Mutating a minibinder against a Paracoccaceae endonuclease domain

The binder covered a largely helical surface on an endonuclease domain-containing protein from Paracoccaceae, where two stretches of the chain bring nonpolar side chains together beside several arginines.

Target sequence: MQQTDLSKSRARHMRKEITPAERALWSVLRNLRFKGLKVRRQVPIGPYIADFYCADHRLIIEADGSGHGSPRDAQRDQWLATQGFRVLRLWNQEVLTNLPGCLATITCHTPEH

Starting binder, 71 residues: QDKPLTRKQRVFFIVLVKFLAGDDPRKLRQIIREIRRAKTQREAFRVLEKHLPKKDVREIRRLFRMQFPGQ

One stretch ran from target P20 through A24 and V28 into a loop carrying R30, R33 and F34, and the other from V95 to T107. The binder met them with its first and fourth helices. All structures and binding outcomes here are computational estimates, and none has been measured. Each mutant was made from the template, meaning the best design up to that point. Mutations always refer to the binder.

The first mutant, L20I, changed a helix 1 leucine that lay against target R33. The predicted outcome for engagement of the target was an improvement, and this became the template. Isoleucine touched the same arginine, so the contacts did not explain the gain.

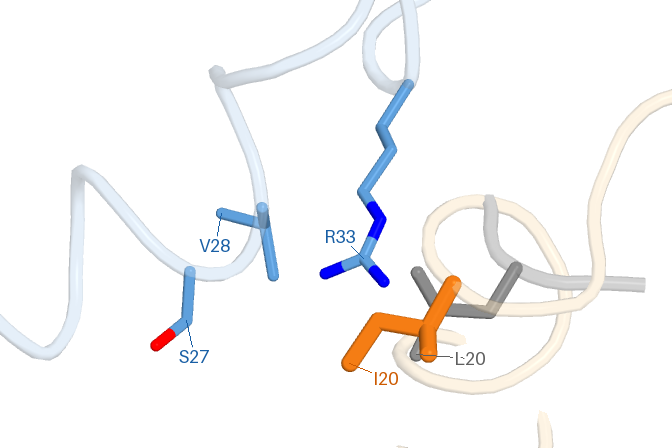
L20I near target S27, V28 and R33, with the old side chain gray, the new one orange and target residues blue. Throughout, dashed lines are the polar contacts of just the one model drawn; the description keeps to bonds found in a majority of the models.

F12L and V15I altered two helix 1 residues that both rested on target P100. As a result, much of the predicted affinity was lost. The mutant had no reliable docked position. Proline offers a small, rigid surface, and a smaller side chain at 12 with a larger one at 15 may have fitted it poorly.

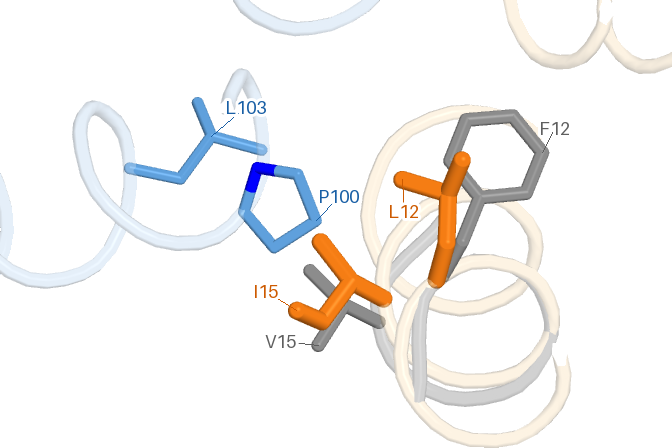
F12L and V15I laid onto the template's pose, with target P100 and L103.

Next came F19W with I20M. Binder F19 sat against target V28, F34 and L103, and I20 against target R33. The pair made the binder engage far worse in the prediction. W19 lay on target F34 and K35, away from V28 and L103, while M20 only grazed R33. Helix 4 also lost contacts with target N98 and L99, suggesting that the binder had shifted, though either mutation could have been responsible.

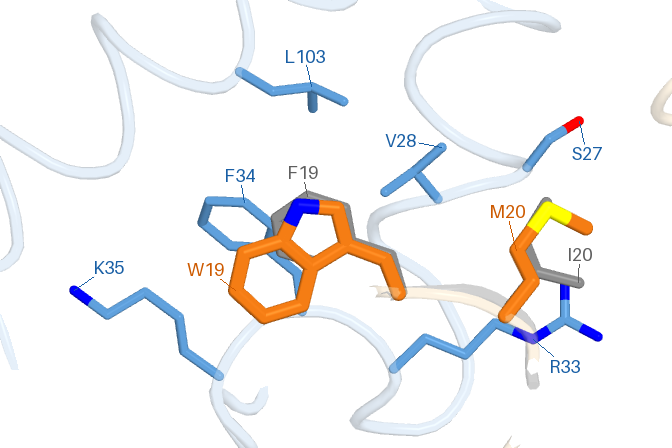
F19W and I20M with target S27, V28, R33, F34, K35 and L103.

L63F replaced the helix 4 leucine lying between target A24 and L99. It was expected to lower affinity sharply, and no convincing complex emerged. A rigid ring was probably too bulky for a space that accommodated leucine.

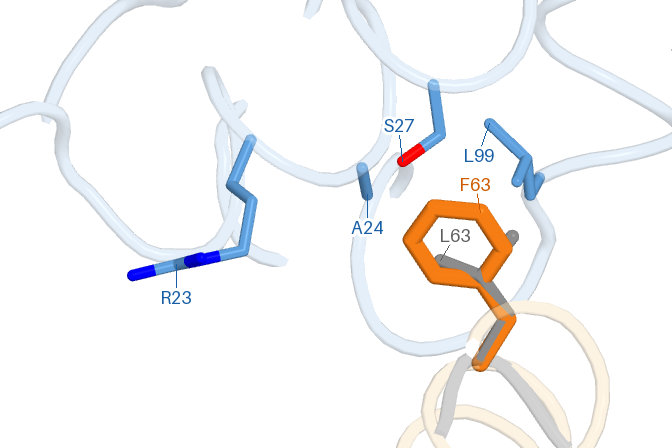
L63F laid onto the template's pose, with target R23, A24, S27 and L99.

K18M changed a helix 1 lysine that had no consistent contact with the target. With it, the binder likely ranked below the template. Methionine made no lasting contact either, leaving the loss unexplained by the interface.

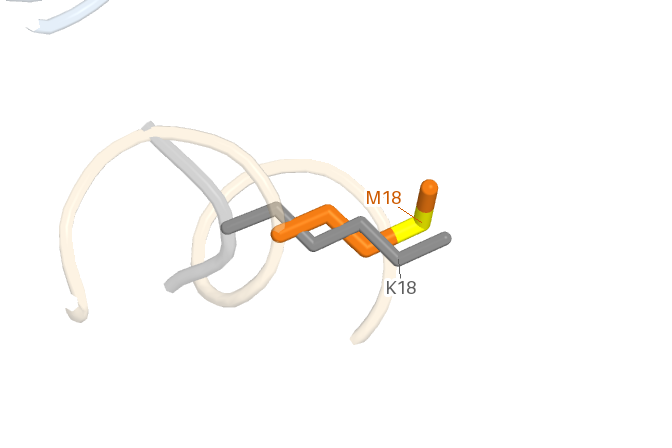
K18M, with no target residue close enough to be drawn.

E59Y and M66D both fell in helix 4. Binder E59 hydrogen-bonded to target S27 and formed salt bridges with R30 and R33, while M66 lay on target A24 and L96. The computed outcome was a large loss, with no dependable binding mode. Removing an acid beside arginines and placing one on a nonpolar patch could each have been costly.

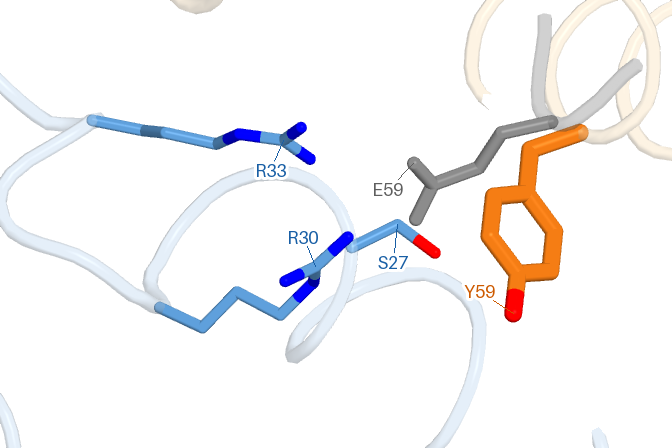
E59Y laid onto the template's pose, with target S27, R30 and R33.

D56R was combined with L63F, changing a salt-bridge partner of target R33 and the leucine on target A24 and L99. Predicted affinity fell steeply, and the binder could not be placed with confidence. Arginine facing arginine should repel, but L63F had done as badly alone, so this said little about position 56.

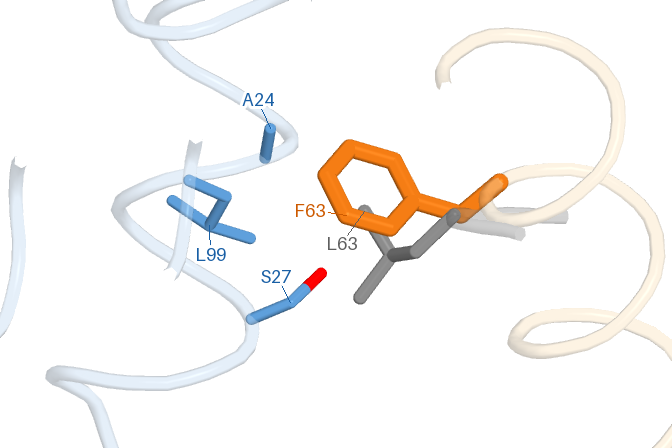
L63F from the double mutant laid onto the template's pose, with target A24, S27 and L99.

F12Y added a hydroxyl to the ring resting on target P100. This made the modelled binding far worse, leaving no well-defined complex. The ring may have sat where an extra polar group found neither room nor a partner.

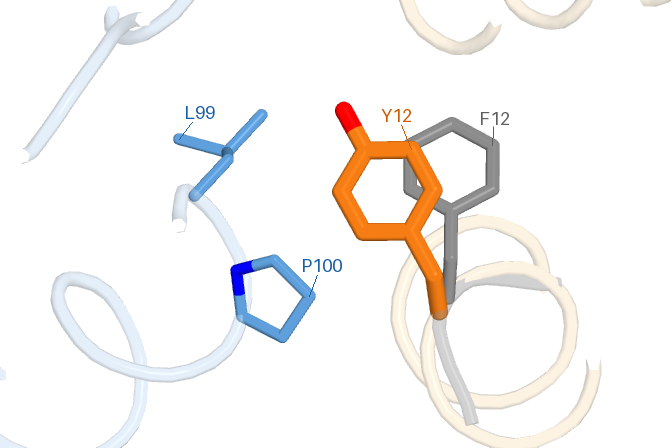
F12Y laid onto the template's pose, with target L99 and P100.

F19W was then paired with E59D. Binder F19 touched target V28, F34 and L103, and E59 engaged target S27, R30 and R33. The pair was expected to raise affinity, and both mutations entered the template. W19 kept the phenylalanine's partners, added target R33 and I106, and hydrogen-bonded to the backbone of V28. The shorter D59 let go of S27 but held both salt bridges. The indole's larger face and its NH plausibly helped, although the credit could not be divided, and its different seating alongside M20 suggested that its fit depended on the surrounding residues.

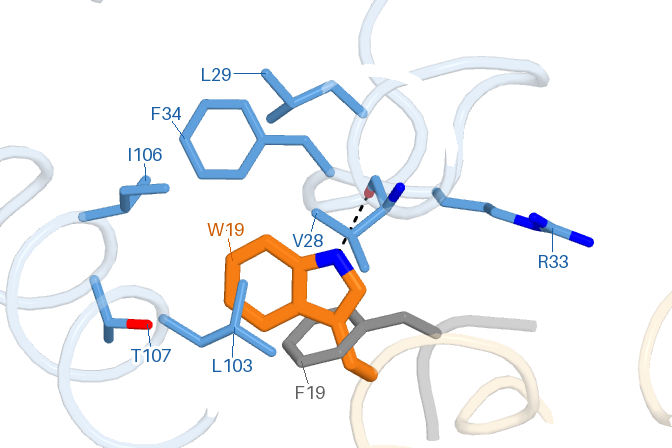
F19W with target V28, L29, R33, F34, L103, I106 and T107.

W19F and M66N changed the tryptophan spanning target V28, R33, F34, L103 and I106, and the methionine on target A24 and L96. The mutant likely ranked far below the template as a binder. F19 lacked the backbone hydrogen bond and touched only target F34, K35 and L103, while N66 retained only L96. Binder Q67 gave up backbone hydrogen bonds to target V95, L96 and N98 and gained one to T97. Poorer nonpolar packing on both helices may have unsettled the interface.

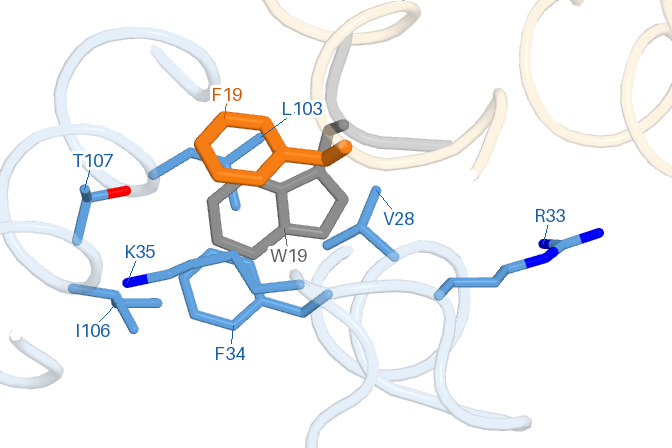
W19F with target V28, R33, F34, K35, L103, I106 and T107.

V15T and D59N altered the valine on target P100 and L103 and the aspartate bridging target R30 and R33. The predicted outcome for engagement was a large loss. T15 kept its neighbours, but N59 traded both salt bridges for a hydrogen bond to target S27. Binder W19 lost its bond to the target V28 backbone, and both it and I20 left R33. The missing charge was a plausible cause, though a polar threonine on nonpolar surface may also have hurt.

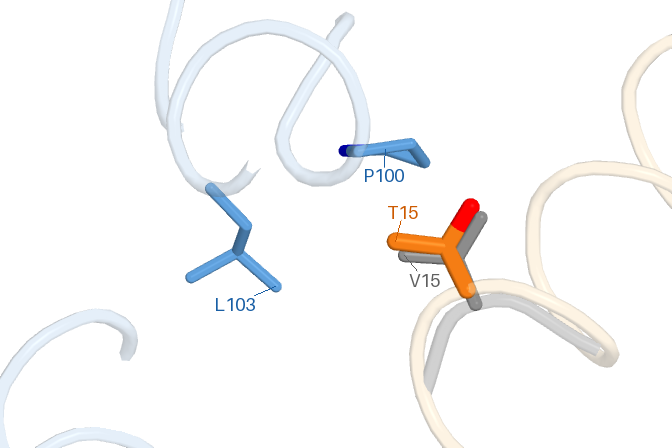
V15T with target P100 and L103.

I20F and R62Q replaced the isoleucine on target R33 and a helix 4 arginine that hydrogen-bonded to target S27. As a result, affinity was predicted to rise, and both were carried forward. F20 covered target V28 as well as R33, while Q62 made no persistent contact. Binder W19 gained a hydrogen bond to the target R33 backbone, and M66 moved from target L96 toward P20. Broader packing could have helped, as could removing a positive charge facing an arginine-rich surface.

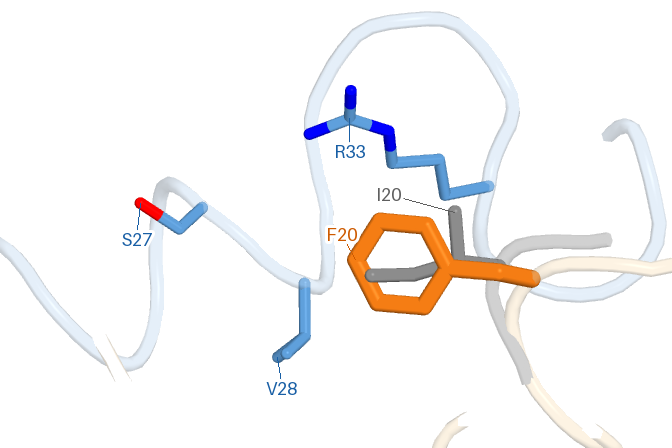
I20F with target S27, V28 and R33.

K55D and D59E changed a helix 4 lysine that brushed target N31 and R33, and the aspartate paired with target R30 and R33. They made the binder engage worse in the model. D55 only skimmed R33, and E59 bonded to S27 and R30 but lost the R33 salt bridge. The shorter acid perhaps suited this template better, although its effect was not isolated.

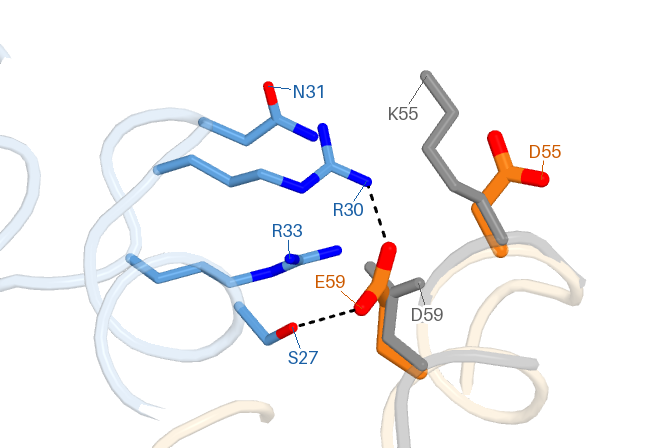
K55D and D59E with target S27, R30, N31 and R33.

L16V and K55V shortened a helix 1 leucine on target L103 and the lysine at the fringe of target N31 and R33. They were expected to lower affinity greatly, and no credible docking was found. Valine might not have reached L103, and its branching makes it a poorer helix former at either position.

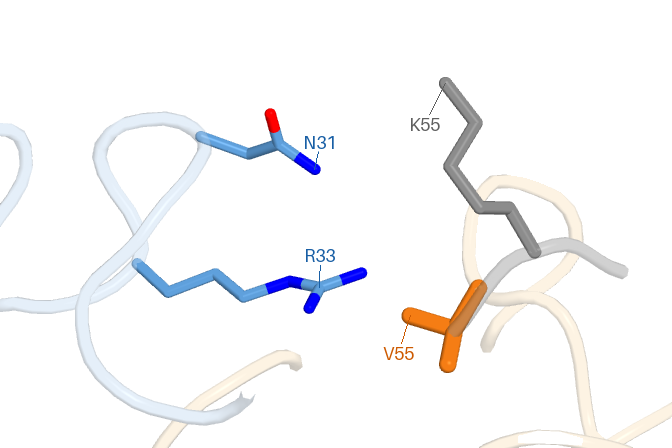
K55V laid onto the template's pose, with target N31 and R33.

L16W and F20H changed the leucine on target L103 and the ring over target V28 and R33. This mutant likely ranked far below the template, and its placement was uncertain. Tryptophan may have crowded the interface, or histidine may have been too polar a cover for V28.

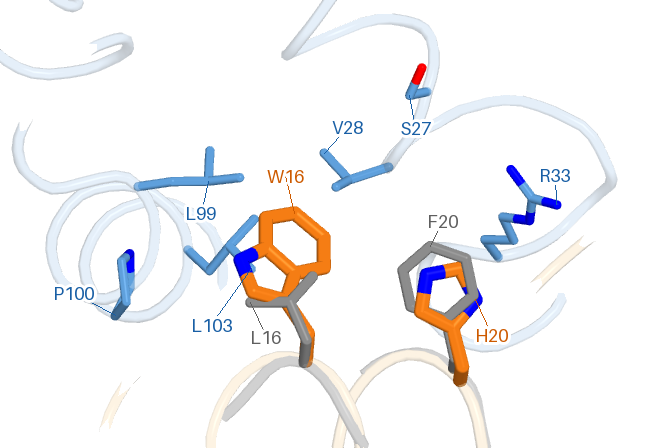
L16W and F20H laid onto the template's pose, with target S27, V28, R33, L99, P100 and L103.

F12M and W19D replaced the ring on target P100 and the indole that filled the patch around target F34 and bonded to the V28 and R33 backbone. The computed outcome was a severe loss, with no trustworthy complex. A small charged residue on that nonpolar patch was probably damaging, but methionine's share was unknown.

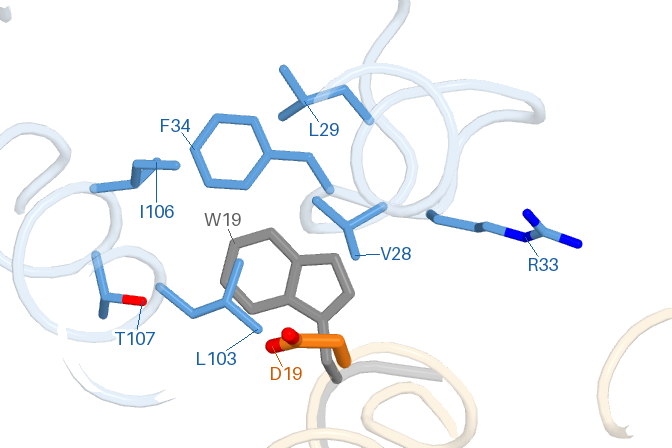
W19D laid onto the template's pose, with target V28, L29, R33, F34, L103, I106 and T107.

K8R changed a helix 1 lysine that hydrogen-bonded to the backbone of target T97. Predicted affinity was essentially neither gained nor lost, and the template kept its lysine. Arginine made the same bond, so either long basic side chain seemed to serve.

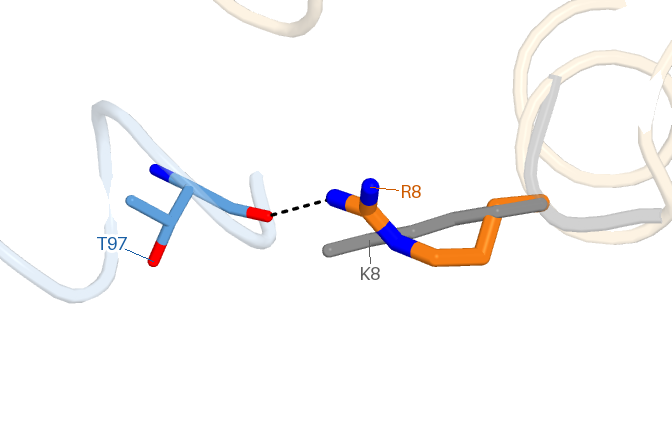
K8R with target T97.

The best design overall carried F19W, L20F, E59D and R62Q. It was predicted to bind far better than the starting design, with a confidently modelled interface.

Final binder: QDKPLTRKQRVFFIVLVKWFAGDDPRKLRQIIREIRRAKTQREAFRVLEKHLPKKDVRDIRQLFRMQFPGQ

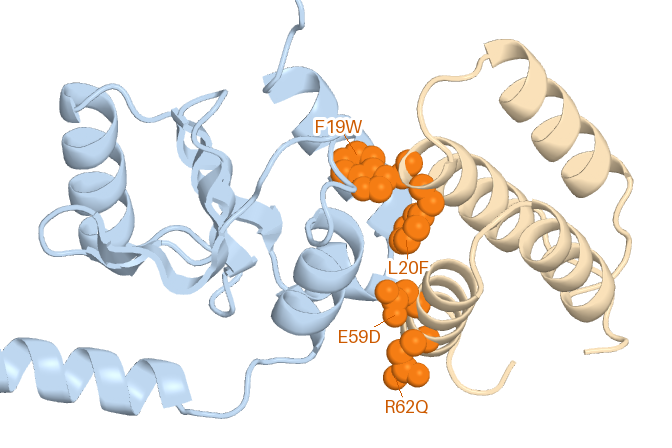
The whole final complex, with the target pale blue, the binder pale orange and side chains that differ from the start as orange spheres.

For this target, the predictions favored a nonpolar helix 1 face. Binder W19 covered the patch around target V28, F34, L103 and I106 while hydrogen-bonding to the backbone, F20 lay over V28 and R33, and F12, V15 and L16 covered P100 and L103. On helix 4 they favored acids at 56 and 59 toward target R33 and R30, with aspartate at 59 and a neutral residue at 62. Binder L63 and M66 supplied aliphatic packing around target A24, and Q67, never varied, bonded to the backbone between target V95 and L99.

The clearest things to avoid, each tested alone, were a hydroxyl on the ring at 12, phenylalanine at 63 and methionine at 18. More tentatively, because the evidence came from paired mutations, the predictions argued against polar residues at 15, 19, 20 and 66, a change of size at 16, and losing the negative charge at 59.